# Editing a nanobody against an actinomycete imine deaminase

The surface we are looking at belongs to a reactive intermediate/imine deaminase from Actinomycetes. It takes in the end of a helix, the loop that follows, the C-terminal tail and a little of the N-terminal region. Our binder was a nanobody, numbered here sequentially rather than by an antibody scheme. Every structure and outcome you will meet was predicted by a model, and none was tested at the bench.

The target: MEKLTSNELPRPAGPYSHVVVANGFAFTAGFGPHDPVTGELPDGIEAQTEAVIRNVERALAAVNLDLSSVVKVTAHLADLADFAAYNRVYERMFPAPYPVRTTVGSQLSGFLVEIDVVAALPQ

The starting nanobody: QVQLVESGGGLVQAEGSLRLSCLVSGDILSNAAVGWYRQAPGKQREFVARILLGGKINYADSVRGRFTISKDNSKKTLYLQMGSLQPEDTAVYYCRLIWRGIYWGQGTQVTVSS

Backbone model:
């Protein structure tokens, strides 16, 4: 089991790792839409969803994976009215065949979307 | 067991070149994700280059344009071609393999003299 951080990602906002590898899977932290260098947030749900998925990609790249390795997605939206716009960006960025997914409404601190994933390592 | 054996390190003058090799045991390399890392004395191990599972290649900014990662599945070998070497490239270089878990080689020393 390895617990990893990467300087390609936003600095952790608390006591957590960016990625944990265990038992043939990679587990990511939840990522908001923060720019990894400046910490700034883009405006609006579509730009934020893209920024979040880019942070997920950076986390996966730390263990040499990409979105095609993802088996499970958990997404939190500040407002479920944004689902269609979020889903449009998600469909554009994730390759088929798609992972399993749960999308729920949640209180988020200052941003519109947060995503974590589980990916399978090569077998 | 997964075994990774690096070779090709050594002493080289600045602006010189070296080619590192990492021999991977078994028939693992074609299905594994791979990369190179380095650790200079007193510093943390840092990313150098990687081939993502989907084939995309990433380089650290400090080596982009000077280093080239490649692999040859038939020879079971991962390569790092290092050009335009500078003293700050001096480090132990490690190959890393992702397959069911994370595996590291023992490392090979690269020393670049001024």
């Amino acid at each position: 089991m390895e617990k990893l951080t990467s300087n390609e990602l936003p600095r952790p906002a608390g006591p957590y790792s960016h990625v944990v590898v265990a038992n043939g899977f990679a587990f990511t932290a939840g990522f908001g839409p923060h720019d990894p260098v400046t910490g700034e947030l883009p405006d609006g749900i579509e730009a934020q969803t893209e920024a979040v998925i880019r942070n997920v990609e950076r986390a996966l790249a730390a263990v040499n994976l990409d979105l095609s390795s993802v088996v499970k997605v958990t997404a939190h939206l500040a407002d479920l009215a944004d689902f269609a716009a979020y889903n449009r960006v998600y469909e554009r960025m994730f390759p088929a065949p798609y992972p399993v997914r749960t999308t729920v409404g949640s209180q988020l601190s200052g941003f519109l979307v947060e995503i974590d994933v589980v990916a399978a390592l090569p077998q | 067991q997964v075994q990774l054996v690096e070779s090709g390190g050594g002493l080289v003058q600045a602006e010189g070149s070296l080619r590192l090799s990492c021999l991977v045991s078994g028939d693992i390399l074609s299905n594994a994700a791979v990369g190179w890392y380095r650790q200079a004395p007193g510093k943390q191990r840092e990313f150098v280059a990687r081939i993502l599972l989907g084939g995309k290649i990433n380089y650290a900014d400090s080596v982009r344009g000077r280093f080239t990662i490649s692999k040859d599945n038939s020879k079971k070998t991962l390569y790092l071609q290092m050009g335009s070497l500078q003293p700050e490239d001096t480090a132990v270089y490690y190959c890393r393999l992702i397959w069911r878990g994370i595996y590291w080689g023992q490392g090979t020393q690269v020393t670049v003299s001024s």

At the outset, all three of the binder's recognition loops, the CDRs, gathered around the target's Asn64. CDR2 also reached the target's Glu8 and Ala61, while CDR3 lay along its tail, from Leu121 to Gln123. Each design edited the best design so far and was compared with it.

## Design 1: Ala33→Phe

By the model's reckoning, Ala33→Phe gave a far weaker binder than the starting design. This CDR1 alanine had rested against the target's Asn64. With phenylalanine, the model could not place the binder reliably, which suggests there was no room for a ring.

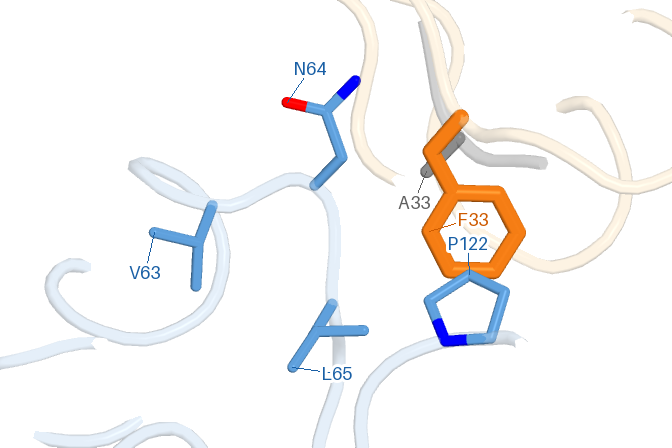
Ala33→Phe near the target's Val63, Asn64, Leu65 and Pro122, with the old side chain gray, the new one orange and target residues blue. Only one of the repeated predictions is pictured each time, with dashes for its possible hydrogen bonds; a bond that most other predictions lack is treated as absent in the text.

## Design 2: Asn31→Ile and Arg100→Ser

The predicted interaction suffered with Asn31→Ile and Arg100→Ser. Position 31, in CDR1, only grazed the target's tail before and after. In CDR3, serine kept the backbone hydrogen bond to the target's Pro122 but lost arginine's packing against Gln123. That loss may have mattered, though either edit could be responsible. The binder's Ile51 gained a backbone hydrogen bond to the target's Asn64, but we stayed with the starting design.

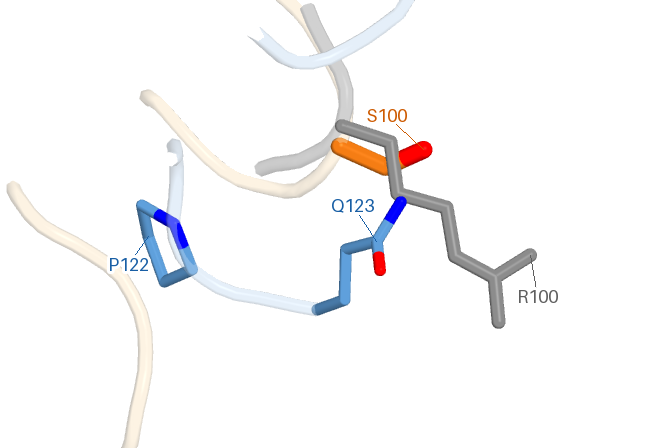
Arg100→Ser beside the target's Pro122 and Gln123.

## Design 3: Val34→Ala

Val34→Ala looked like an improvement in the prediction, and we carried it forward. This CDR1 position hydrogen-bonded to the target's Asn64 through its backbone, which alanine did just as valine had. The binder's Ile51 again picked up its bond to Asn64. Perhaps the smaller side chain let the loops settle, although Design 2 showed that this extra bond did not guarantee a gain.

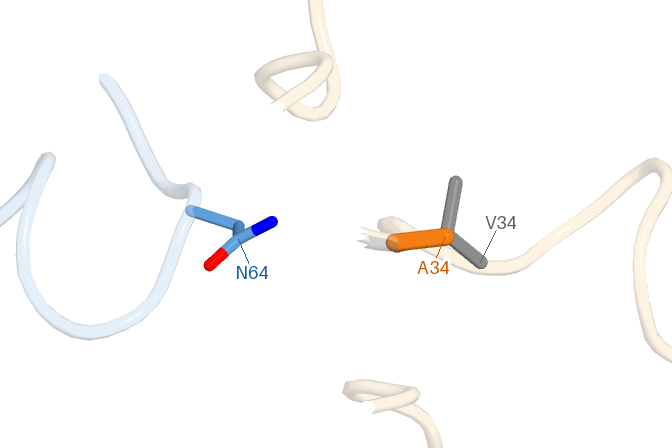
Val34→Ala with the target's Asn64.

## Design 4: Ala33→Gly

Ala33→Gly greatly stabilized the modelled complex and joined Ala34 in the best design so far. Yet glycine merely brushed the target's Asn64 and Pro122, and the binder's Arg50 stopped packing on Asn64. Those contacts do not explain the gain. Given the phenylalanine result, we might infer that even alanine's methyl group crowded this spot.

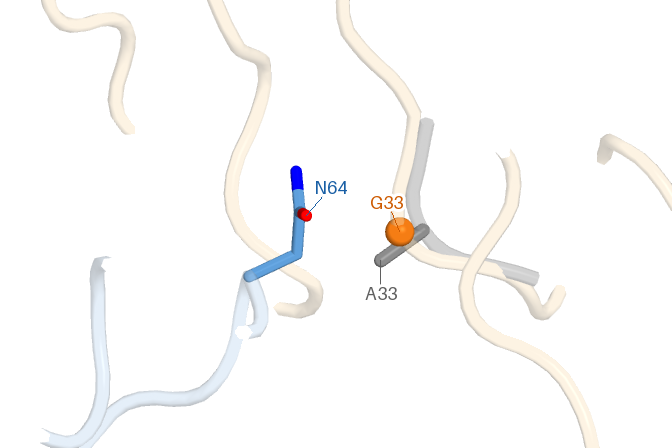
Ala33→Gly next to the target's Asn64.

## Design 5: Arg50→Gly

Following Arg50→Gly, the binder was expected to hold the target much less tightly. This CDR2 arginine had formed a salt bridge with the target's Glu8, hydrogen-bonded to the backbone of Ala61 and packed against that residue. Glycine lost all of this and only skimmed Asn64. The long, positive side chain apparently tied two parts of the target surface to the binder.

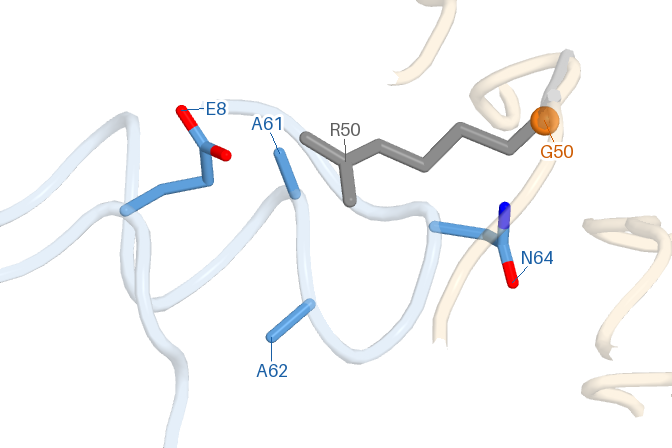
Arg50→Gly with the target's Glu8, Ala61, Ala62 and Asn64.

## Design 6: Gly54→Val and Ile98→Asn

Gly54→Val with Ile98→Asn made predicted binding far weaker. Gly54, in CDR2, had lightly touched the target's Asp66, while Ile98, in CDR3, had nestled against its Val63, Asn64 and Leu121. No trustworthy pose emerged for the variant. A polar amide may have suited that largely greasy patch poorly, or valine may have strained CDR2.

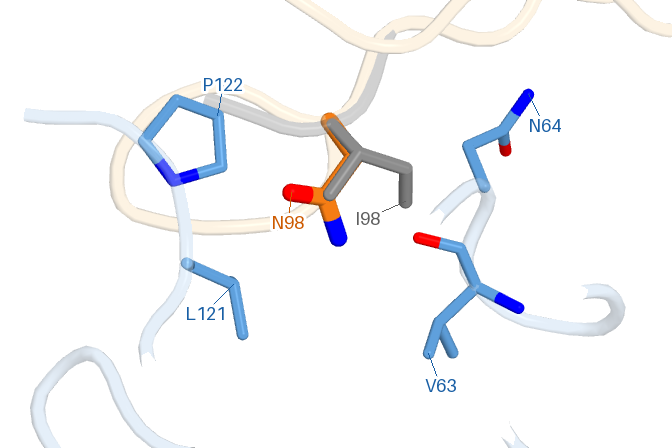
Ile98→Asn, laid onto the earlier design's pose, with the target's Val63, Asn64, Leu121 and Pro122.

## Design 7: Ala34→Met and Arg50→Gln

The model judged the variant with Ala34→Met and Arg50→Gln a much weaker binder. Glutamine kept the hydrogen bond to the backbone of the target's Ala61, but lost the packing there and, being neutral, the salt bridge to Glu8. Methionine kept its backbone bond to the target's Asn64, while the binder's Ile51 lost its own. Both lost charge and added bulk are plausible causes.

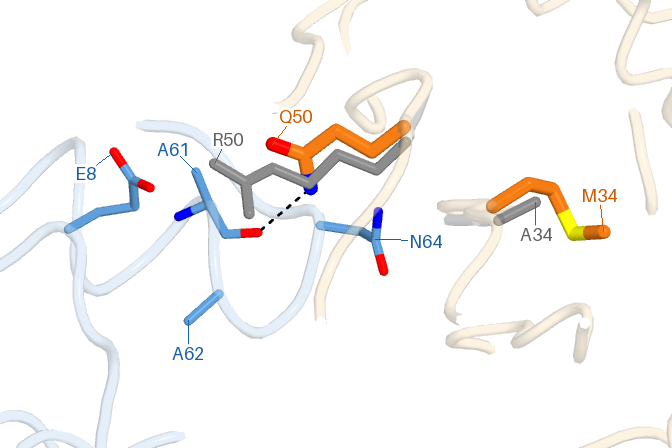
Arg50→Gln and Ala34→Met with the target's Glu8, Ala61, Ala62 and Asn64.

## Design 8: Leu52→Pro

With Leu52→Pro, the computed interaction suffered badly. Leucine had lain against the target's Ala61 and Asn64, and the proline variant had no dependable placement. Proline restricts the backbone, so it may have distorted a stretch of CDR2 where the neighbors on both sides made backbone bonds to the target.

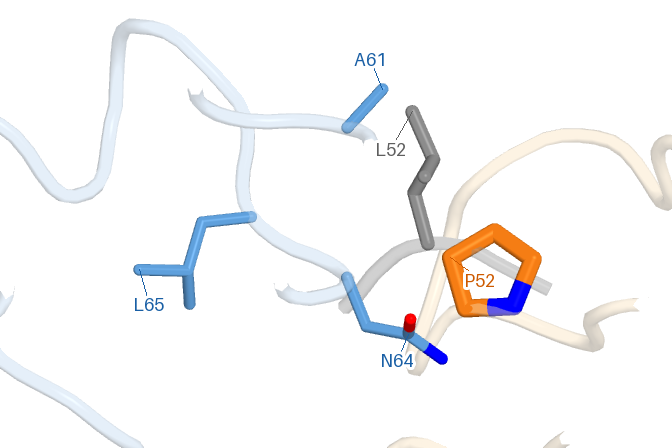
Leu52→Pro near the target's Ala61, Asn64 and Leu65.

## Design 9: Ile98→Val and Arg100→Tyr

Honestly, Ile98→Val with Arg100→Tyr looked like a step backward in the model. Valine still packed against the target's Val63, Asn64 and Leu121. Tyrosine, like arginine, leaned on its Gln123 and made the backbone bond to Pro122. With the same partners throughout, the contacts offered no explanation.

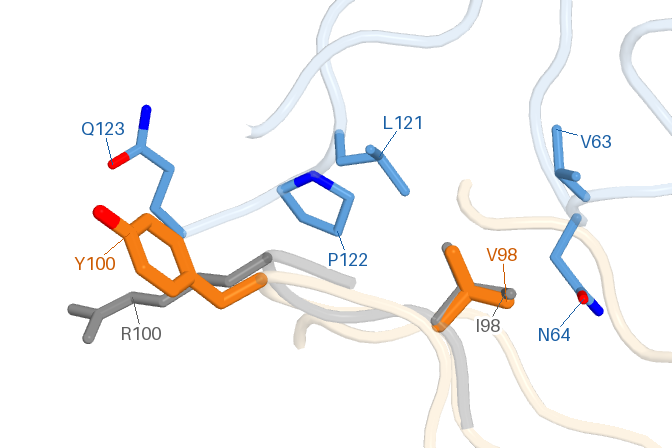
Ile98→Val and Arg100→Tyr with the target's Val63, Asn64, Leu121, Pro122 and Gln123.

## Design 10: Gly33→Asp

Gly33→Asp severely destabilized the predicted complex. Glycine had sat just within reach of the target's Asn64 and Pro122, and with aspartate the binder's position became uncertain. Phenylalanine, alanine and now aspartate had all fared worse than glycine, which points to a shortage of space. Burying a charge could have added to the cost.

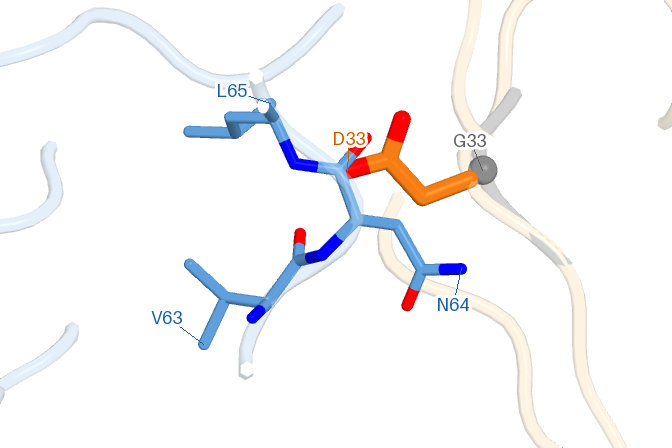
Gly33→Asp, laid onto the earlier design's pose, with the target's Val63, Asn64 and Leu65.

## Design 11: Ile51→Leu and Leu52→Asn

After Ile51→Leu and Leu52→Asn, the model expected a far looser grip on the target. Position 51 kept its backbone bond to the target's Asn64. Asparagine at 52 still packed on Asn64 but no longer on Ala61, and the binder's Leu53 lost its backbone bond to Asn64. Although the binder's Arg50 regained contact with Asn64, one or both edits seem to have unseated CDR2.

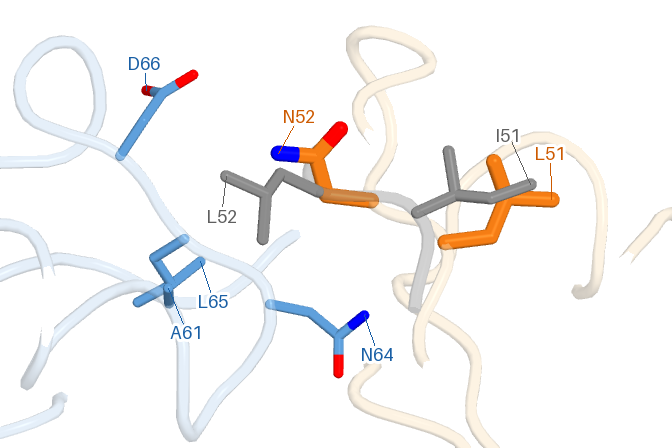
Leu52→Asn and Ile51→Leu with the target's Ala61, Asn64, Leu65 and Asp66.

## Design 12: Arg96→Leu

Arg96→Leu made computed binding much weaker. This CDR3 arginine had hydrogen-bonded to the target's Asn64 and to the backbone of Ala62. Carbonyls at the end of a helix often lack partners, so a positive donor suits such a place. Leucine's side chain could make neither bond and scarcely reached Asn64, and renewed packing there by the binder's Arg50 evidently did not compensate.

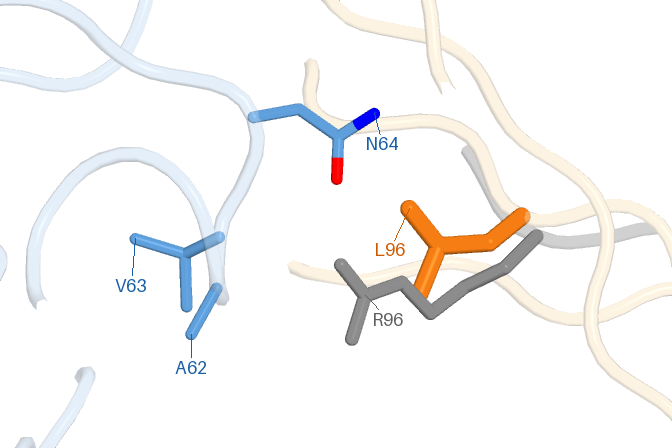
Arg96→Leu with the target's Ala62, Val63 and Asn64.

## Design 13: Leu53→Ile and Ile98→Val

By the model's reckoning, Leu53→Ile with Ile98→Val gave a stronger binder, and both edits were kept. In CDR2, isoleucine preserved the backbone bond to the target's Asn64 and the packing on Leu65 and Pro122. Valine kept the same partners as Ile98. A subtly better hydrophobic fit is possible, but the contacts do not show it. Val98 had also appeared in the weaker Design 9, and neither edit was tried alone, so neither can claim the credit.

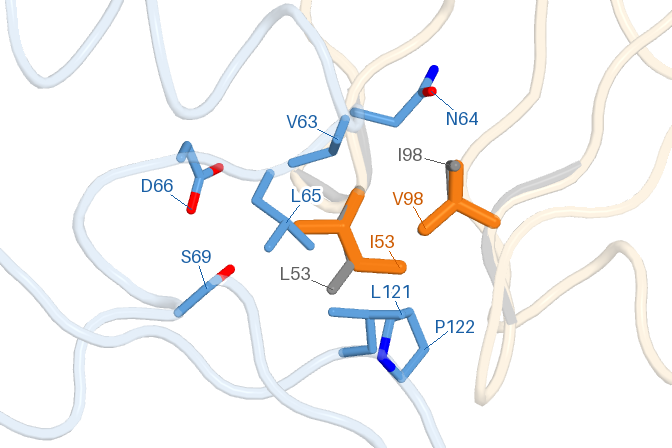
Leu53→Ile and Ile98→Val with the target's Val63, Asn64, Leu65, Asp66, Ser69, Leu121 and Pro122.

## Design 14: Trp99→Arg

The modelled interaction suffered with Trp99→Arg. Both side chains at this CDR3 position packed against the target's Pro122 and Gln123, and both residues hydrogen-bonded to the backbone of Gln123. The partners alone do not account for the drop, though a flat, rigid ring may cover proline better than a flexible, charged chain.

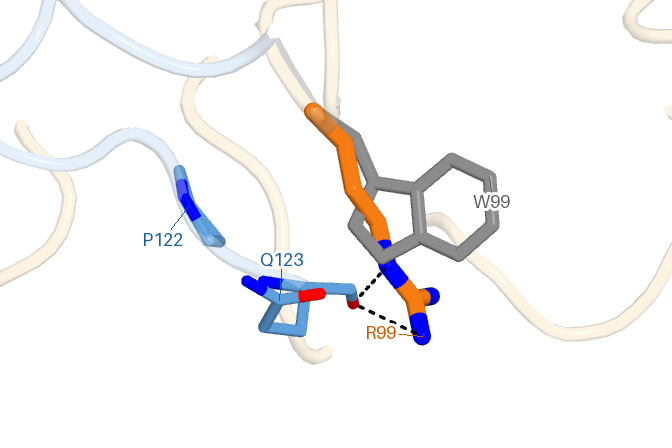
Trp99→Arg against the target's Pro122 and Gln123.

## Design 15: Asn31→Leu and Leu52→Phe

Asn31→Leu with Leu52→Phe looked like a large step backward in the prediction. Position 31 still only grazed the target's Pro122. Phenylalanine kept leucine's contacts with the target's Ala61 and Asn64 and added Leu65, while the binder's Arg50 again packed on Asn64. But next door, Ile53 lost both its backbone bond to Asn64 and its packing on Leu65. The ring may have displaced its neighbor, though it was not tested alone.

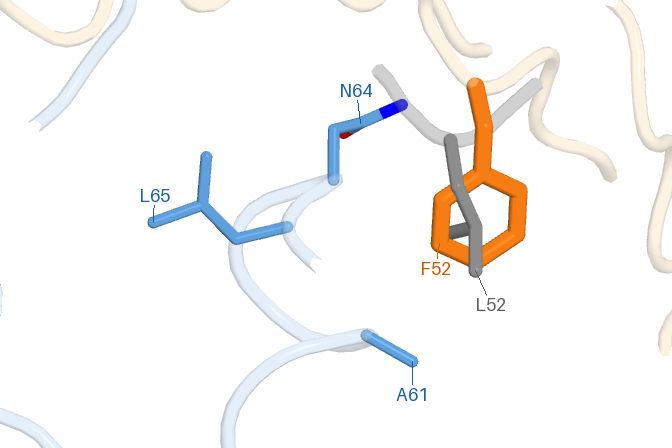
Leu52→Phe with the target's Ala61, Asn64 and Leu65.

## Design 16: Arg96→Leu

Arg96→Leu, now made alongside Ile53 and Val98, destabilized the predicted complex, plainly but less severely than in Design 12. The hydrogen bonds to the target's Ala62 and Asn64 vanished again, leaving a faint touch on Asn64, and the binder's Arg50 again packed there. Seeing this in two backgrounds supports the inference that arginine's bonds mattered.

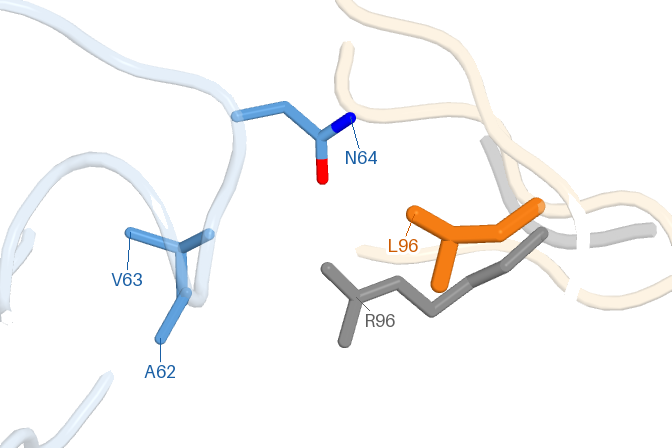
Arg96→Leu beside the target's Ala62, Val63 and Asn64.

## Design 17: Arg50→Ala and Leu52→Met

Following Arg50→Ala and Leu52→Met, the binder was predicted to bind far less tightly. Methionine preserved leucine's packing on the target's Ala61 and Asn64. Alanine gave up the salt bridge to its Glu8 and both interactions with Ala61, and hardly touched Asn64. Losing arginine is the likelier cause, as in Design 5, although methionine may have contributed.

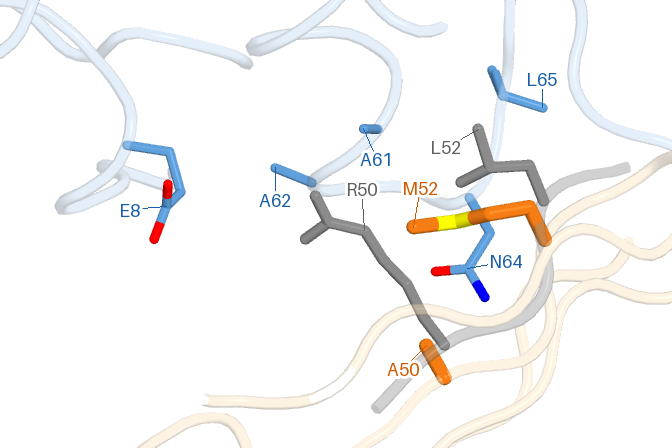
Leu52→Met and Arg50→Ala with the target's Glu8, Ala61, Ala62, Asn64 and Leu65.

## What this target wants from a binder

The best overall was Design 13, carrying Ala33→Gly, Val34→Ala, Leu53→Ile and Ile98→Val. It had a confidently modelled interface and was predicted to bind far better than the starting nanobody.

Its sequence: QVQLVESGGGLVQAEGSLRLSCLVSGDILSNAGAGWYRQAPGKQREFVARILIGGKINYADSVRGRFTISKDNSKKTLYLQMGSLQPEDTAVYYCRLVWRGIYWGQGTQVTVSS

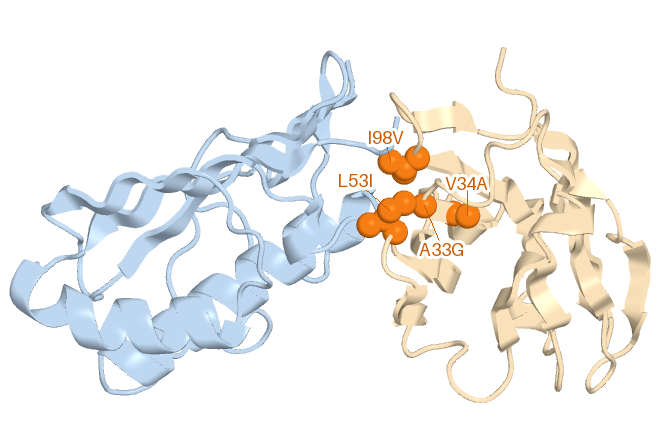
The whole final complex, with the target pale blue, the binder pale orange and side chains that differ from the start as orange spheres.

So what did the predictions favor? First, room around the target's Asn64, which received backbone hydrogen bonds from binder positions 34, 51 and 53. Glycine did best at 33 and alanine at 34. Second, arginines at binder positions 50 and 96, the former pairing with the target's Glu8 and both bonding to the backbone at the helix end.

Third, they favored moderately sized hydrophobic side chains: the binder's Leu52 against the target's Ala61, Ile53 against Leu65 and Pro122, and Val98 against Val63 and Leu121. Along the target's tail, the binder's Trp99 beat arginine. Arg100 is worth keeping too, though its replacements always came with other edits. The binder's Ile102, against the target's Glu2 and Val21, went untested.

The predictions argued against any side chain at binder position 33, against proline at 52 and against removing either Arg50 or Arg96. Less certainly, they discouraged polar or bulky residues at 52 and a polar one at 98.